# Designing a nanobody against a Moorena acyltransferase

A tyrosine directly after a pair of prolines was the landmark of this site, which lay among the strands and loops of an acyltransferase from an unclassified Moorena. The binder was a 117-residue nanobody, numbered sequentially rather than by an antibody scheme. All structures and outcomes here came from predictions of the interface, not from measurements.

Target sequence: MRCTRCHIQTHPGSSITIGNGTRIHTRSEVKGDVAIGNSVCCAANVFISSGRHMYDYVPELTINEQDQKYLEDHGKNYSNPIVISDNCWLGINVVVTEGITIGSGCVIGANTVATKNIPPYSVAGGVPAKVLKKRLP

Starting nanobody: EVQLVESGGGLVQTGGSLRLSCTASGSLFEIYFEGWYRQVPGTQYELVAGIFNGGEIEYEDSVKGRFTISRDNAKNTLYLQMNSLKPEDTGMYYCAGQHIFQFPLSWGQGTQVTVSS

Predicted structure:
């Protein structure tokens, strides 16, 4: 794995694994519970985070109060693991949100926000991401 | 190594039904995606239906409402129930599985589905 001027951060009770031959370019961030496979190419300024603020936990509370209550109730901050499988290319400024799997051999276009699982051998783009076409498996 | 064996293909009339099965053996740790692919004569392979390990299901538009994918975890078996079959569903159907540290996908040998007029 090669990471140049990028940020990789775990929290208590979480883990990050990054496979062989994976490259993560400048200004990219990987946070929380994230598994990245082999031979993944993350371009610059890619953001991958398994966490989020609680806005729907106790809706009558402020967001910070909800985060605090979640922590008190569960003993840890919210995290929903992310999987980025082998041989994916994530374009510049891609965002990957909590709890999704990107299947092997995917191409994720620049400025994409991936909020749902993406099957293997997909080309996806947009905000929110949609499968634009399929690659040959 | 994971090995996948498909069964349940055959010849059926238009409007009929078939149930495909795919039994997995070997090490099945950390399967993140399982699915059925098909190659209809004269076309490329296409994903027909898939299940992610969190339970989310994806269907090709042309089979929605007619096909149902399911999994029996106790038997390590993936199913494809195909109803209201059409001649354009004719093709070789493959079971495939994906693990994060294994590339390419694990593929079965395929099972032929033939839908007659």
């Amino acid at each position: 794995m090669r990471c140049t001027r990028c940020h990789i951060q775990t929290h208590p009770g979480s883990s990050i694994t990054i496979g062989n031959g994976t490259r993560i370019h400048t200004r990219s961030e990987v946070k929380g519970d994230v598994a990245i496979g082999n031979s993944v190419c993350c371009a610059a300024n890619v953001f991958i985070s398994s966490g989020r603020h609680m806005y729907d936990y106790v809706p009558e509370l402020t967001i910070n109060e909800q985060d605090q209550k979640y922590l008190e109730d569960h003993g840890k901050n919210y995290s929903n693991p992310i999987v980025i499988s082998d041989n994916c290319w994530l374009g510049i400024n891609v965002v990957v949100t909590e709890g999704i799997t990107i299947g092997s051999g995917c191409v994720i276009g620049a400025n994409t926000v991936a909020t749902k699982n993406i099957p293997p051998y997909s080309v996806a783009g947009g905000v929110p991401a949609k499968v634009l076409k399929k690659r040959l498996p | 190594e994971v090995q996948l064996v498909e069964s349940g293909g055959g010849l059926v009339q238009t409007g009929g039904s078939l149930r495909l099965s795919c039994t997995a053996s070997g090490s099945l740790f950390e399967i993140y995606f399982e699915g059925w692919y098909r190659q209809v004569p004269g076309t490329q392979y296409e994903l027909v239906a898939g299940i992610f390990n969190g339970g989310e299901i994806e269907y090709e538009d042309s089979v929605k409402g007619r096909f149902t994918i399911s999994r029996d975890n106790a038997k390590n078996t993936l199913y494809l129930q195909m109803n209201s079959l059409k001649p354009e569903d004719t093709g070789m159907y493959y079971c495939a599985g994906q693990h994060i540290f294994q590339f390419p996908l694990s593929w079965g040998q395929g099972t032929q589905v033939t839908v007659s007029s």

Each step was made on the best design so far and compared with it. Changes always refer to the nanobody.

## CDR1 beside the target's Val83

The first step was Y32F, and computed binding went down sharply. Tyr32 had rested against the target's Val83, whereas the phenylalanine variant could not be placed on the target with confidence. Only a hydroxyl had been removed, which suggested that a polar group mattered here, although it had no identified hydrogen-bond partner. Tyr32 stayed.

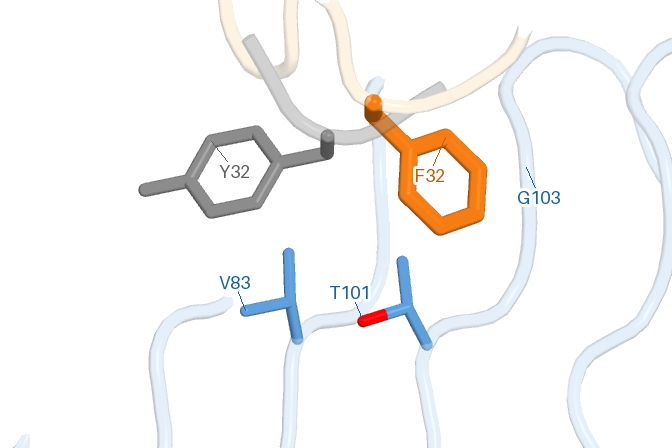
Y32F near the target's Val83, Thr101 and Gly103, with the old side chain in gray, the new one in orange and target residues in blue. Here and below, any dashes link polar atoms that lie close in one sampled model; some don't hold up in repeat predictions, and the text doesn't count them.

## CDR3 around the target's Tyr121

With F103Y, predicted affinity increased. Phe103 had lain against the target's Asn87, Ser104 and Tyr121, and the tyrosine kept those neighbors while also reaching Gly105. Elsewhere, the binder's Phe101 met the target's Ala35, and its Gln98 stopped pressing against Ser104. A hydroxyl-bearing ring plausibly suited these polar surroundings, and Tyr103 was carried forward.

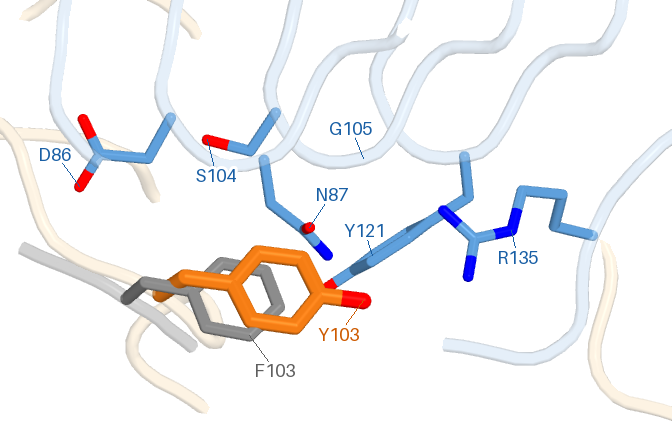
F103Y among the target's Asp86, Asn87, Ser104, Gly105, Tyr121 and Arg135.

L105M left computed binding essentially unchanged. Like leucine, methionine covered the target's Pro120 and Tyr121 and hydrogen-bonded to Tyr121 through its backbone, while nearby CDR3 contacts shifted. The two similarly sized hydrophobic side chains seemed interchangeable, and Leu105 remained.

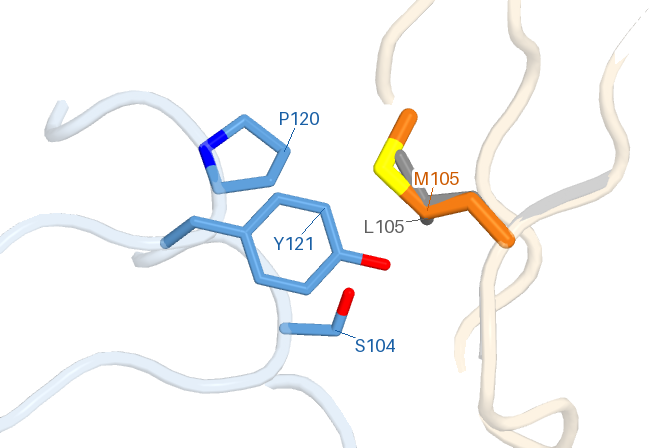
L105M beside the target's Ser104, Pro120 and Tyr121.

## CDR1 and the Val83 strand

Y32N came next, and computed binding went up. Asparagine touched the target's Val83 just as tyrosine had, so the ring was dispensable. The binder's Gln98 gained contact with the target's Gly103 and Ser104, and Ile100 replaced Phe101 against Ala35. Meanwhile, the binder's Phe33 left Pro119, and its Leu105 lost the backbone bond to Tyr121.

Together with Y32F, this suggested a preference for a polar group at position 32, with the smaller residue perhaps letting CDR3 settle differently. Asn32 was kept.

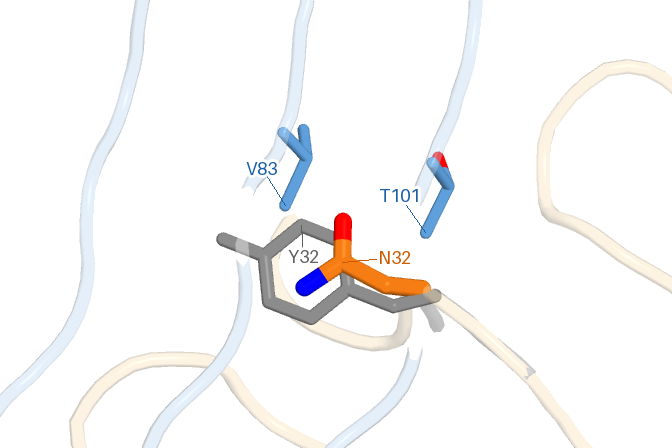
Y32N next to the target's Val83 and Thr101.

## CDR2 and CDR3 at the Asn117 strand and Asp86 loop

Pairing E56L with F101R decreased predicted affinity greatly, leaving no reliable model of the complex. Glu56 in CDR2 had hydrogen-bonded to the target's Asn117, which a leucine side chain cannot do. Phe101 in CDR3 had spread over the target's Thr17, Gly19, Gly37 and Asn38, with its backbone bonded to Asp86. Glycines leave a shallow surface that probably suited a flat ring better than a flexible, charged arginine. Either change could have been responsible, and both were dropped.

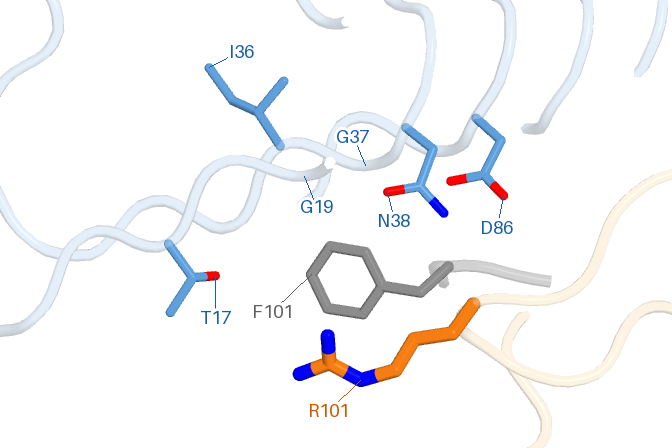
F101R near the target's Thr17, Gly19, Ile36, Gly37, Asn38 and Asp86.

After Q102T, computed binding fell steeply. Gln102 in CDR3 had engaged the target only through a backbone hydrogen bond to Asp86, yet the variant had no dependable binding position. Threonine branches close to the backbone and might have disturbed the loop's shape, but the contacts did not show this. It was discarded.

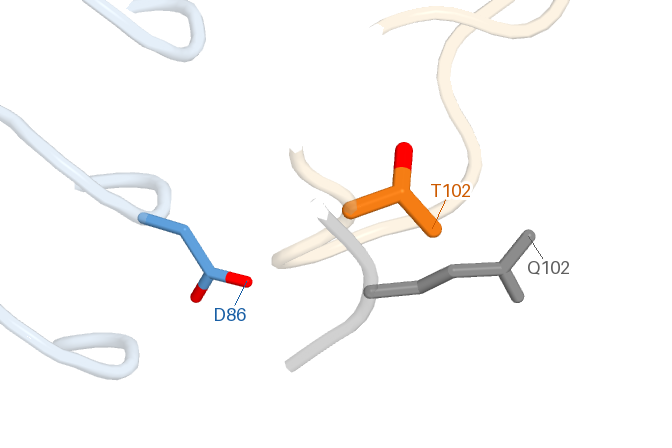
Q102T beside the target's Asp86.

F52Y brought a large decrease in predicted affinity. Phe52 in CDR2 had nestled against the target's Thr101, Asn117, Ile118 and Pro119, and with tyrosine the placement became uncertain. The added hydroxyl may have crowded this patch or been buried without a partner, so the swap that helped at position 103 did not transfer. Phe52 stayed.

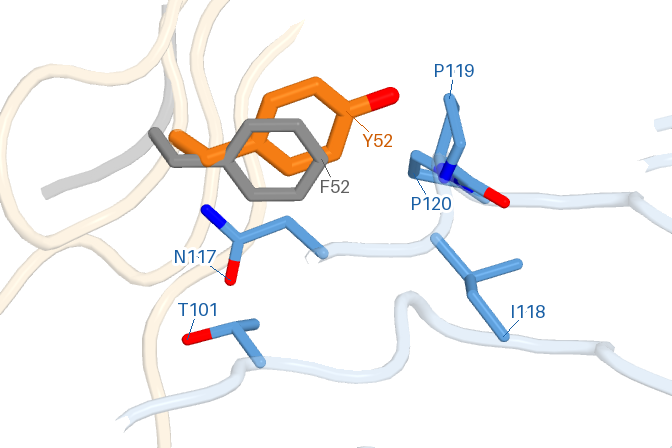
F52Y, laid onto the earlier design's pose, with the target's Thr101, Asn117, Ile118, Pro119 and Pro120.

Q102L sent computed binding far down. No trustworthy arrangement emerged in place of the one with Gln102 bonded to the target's Asp86. Leucine lacks threonine's branch next to the backbone, so that feature could not explain both losses. Glutamine's long, polar side chain may have supported the loop indirectly, and it was retained.

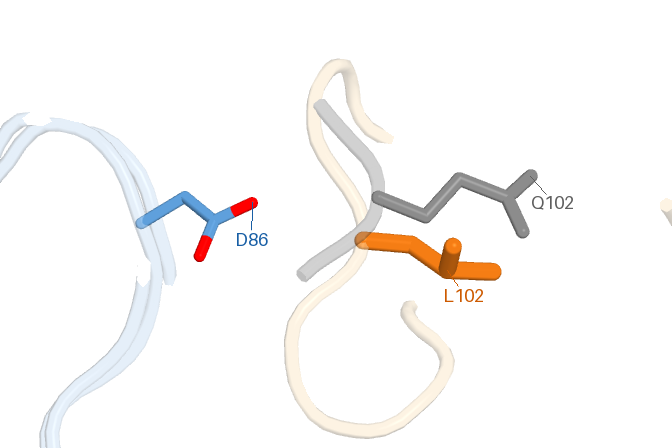
Q102L beside the target's Asp86.

## The Ser104 loop and the neighboring prolines

I31F and Q98D were made together, and predicted affinity increased greatly. Position 31 in CDR1 had no lasting contact with the target as either residue. In CDR3, Gln98 had hydrogen-bonded to the target's Ser85 and Ser104 and touched Gly103. Asp98 kept the bonds to Ser104, including its backbone, gave up Ser85 and Gly103, and reached Pro120.

The binder's Phe33 also regained the target's Pro119, and its Ile100 added Val83 and Ser85, while Phe101 lost Asn38. A short carboxylate is well suited to accepting bonds from a serine hydroxyl and a backbone amide. Still, neither change was tested alone, so the gain belonged to the pair. Both were carried forward.

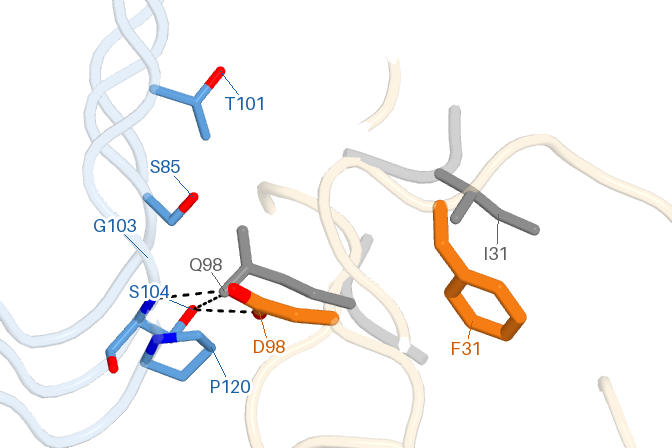
Q98D and I31F, with the target's Ser85, Thr101, Gly103, Ser104 and Pro120.

Combining F52Y with D98T drove computed binding down heavily. The variant had no convincing fit to replace Phe52 against the target's Thr101 and Pro119, or Asp98 bonded to Ser104. F52Y had already caused a large drop alone, so this step said little about threonine at position 98. Neither change was kept.

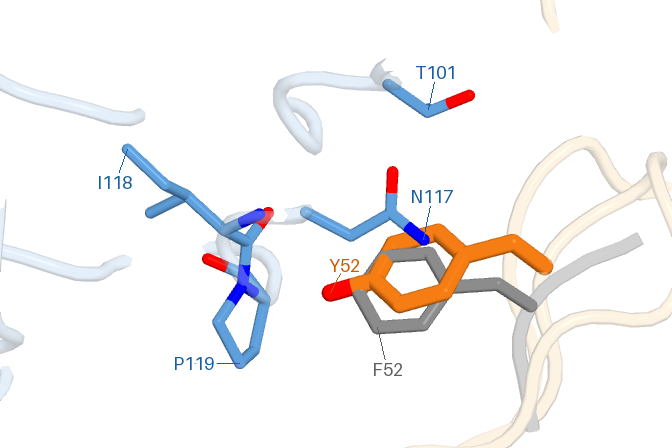
F52Y among the target's Thr101, Asn117, Ile118 and Pro119.

Predicted affinity held about level with L105I. Isoleucine kept leucine's contact with the target's Tyr121 but not with Pro120, and the binder's Ile100 slipped off Ser85. Covering the tyrosine ring appeared to be enough for this CDR3 position. Leu105 remained.

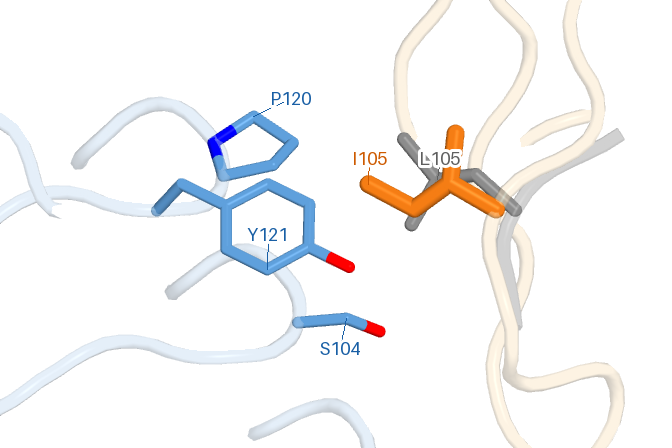
L105I beside the target's Ser104, Pro120 and Tyr121.

F33D decreased predicted affinity markedly. Phe33 in CDR1 had lain across the target's Pro119 and Pro120, and the aspartate variant could not be confidently positioned. Proline rings stack well with aromatics and have no backbone NH to offer a carboxylate, which likely explained the loss. Phe33 stayed.

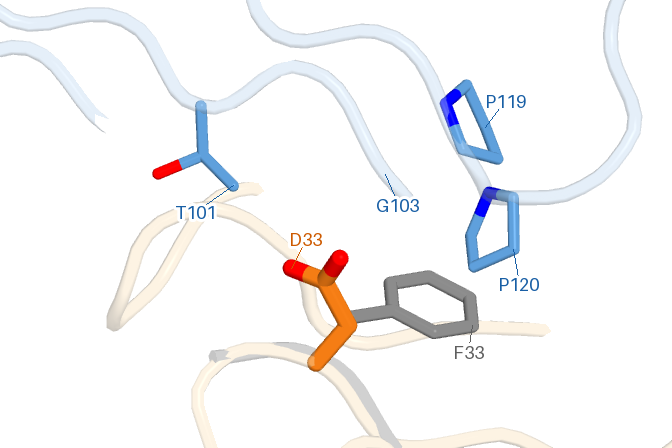
F33D, laid onto the earlier design's pose, near the target's Thr101, Gly103, Pro119 and Pro120.

When N32W and L105W were introduced together, computed binding went down a long way. Asn32 had by then only grazed the target's Val83, Ser85 and Thr101, while Leu105 covered Pro120 and Tyr121. No credible complex emerged with the tryptophans. Either might have been too bulky, and both were dropped.

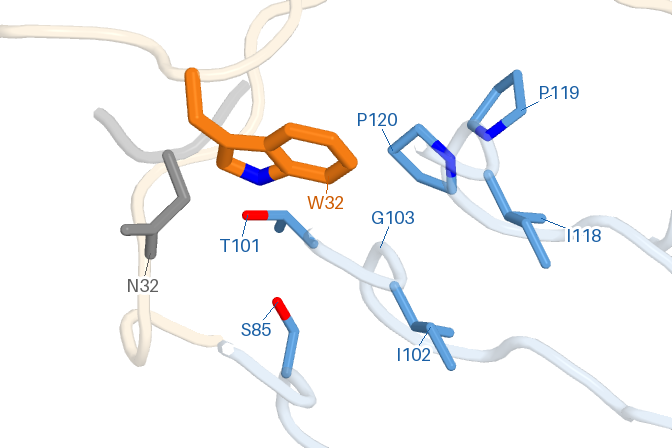
N32W near the target's Ser85, Thr101, Ile102, Gly103, Ile118, Pro119 and Pro120.

## CDR3 from the target's Gly37 to Tyr121

I100T with F101L decreased predicted affinity. Ile100 had fitted against the target's Ala35, Ile36, Gly37, Val83 and Ser85, whereas threonine merely brushed Gly37, Val83 and Asp86. Leu101 kept Gly37 and the backbone bond to Asp86 but lost the ring's reach to Thr17 and Gly19. Reduced hydrophobic coverage was the likely cause, though the share of each change was unknown. Neither was adopted.

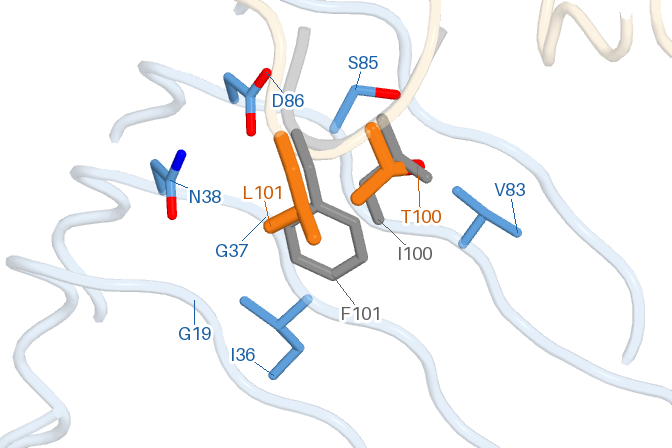
I100T and F101L, with the target's Gly19, Ile36, Gly37, Asn38, Val83, Ser85 and Asp86.

L105M, tried on the updated design, again made no real difference to computed binding. Methionine matched leucine's contacts with the target's Pro120 and Tyr121, while the binder's Phe101 lost Gly19. Leu105 was left in place.

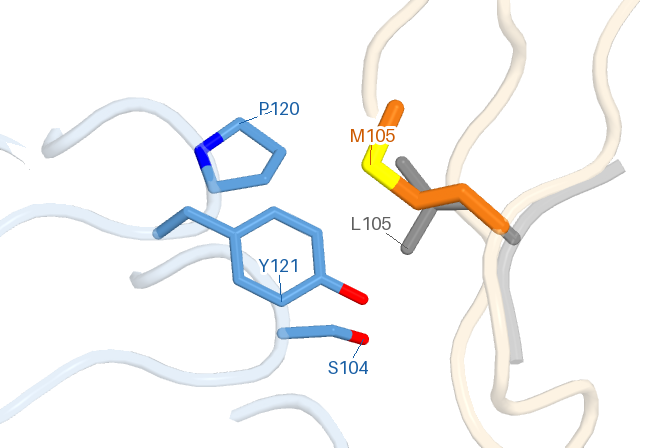
L105M with the target's Ser104, Pro120 and Tyr121.

## What the predictions favored

The best design overall carried I31F, Y32N, Q98D and F103Y. Its interface was modelled with confidence, and its predicted affinity was far above that of the start.

Final nanobody: EVQLVESGGGLVQTGGSLRLSCTASGSLFEFNFEGWYRQVPGTQYELVAGIFNGGEIEYEDSVKGRFTISRDNAKNTLYLQMNSLKPEDTGMYYCAGDHIFQYPLSWGQGTQVTVSS

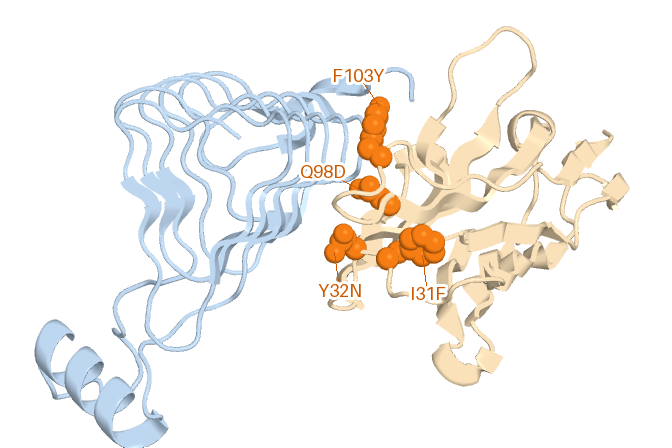
The final complex, with the target in pale blue, the binder in pale orange and side chains that differ from the start as orange spheres.

The predictions favored hydrophobic cover for the target's prolines and nearby strands: Phe33 over Pro119 and Pro120, Phe52 by Ile118, and the Ile100 and Phe101 pair around Gly37. Position 105 accepted leucine, methionine or isoleucine against Tyr121. The framework's Gln44, Tyr45, Leu47 and Trp107 added contacts at the target's Pro119, Leu136 and Pro137, but were never varied.

The polar parts of the site were matched by Asp98 at the target's Ser104, Glu56 at Asn117 and Tyr103, which hydrogen-bonded to Asn87 in the final model. The binder's backbone from 101 to 103 held Asp86, and a small polar residue suited position 32.

The changes to avoid, by these predictions, were phenylalanine at 32, aspartate at 33, tyrosine at 52, and threonine or leucine in place of Gln102. The tryptophans at 32 and 105, E56L with F101R, and I100T with F101L were disfavored only as pairs.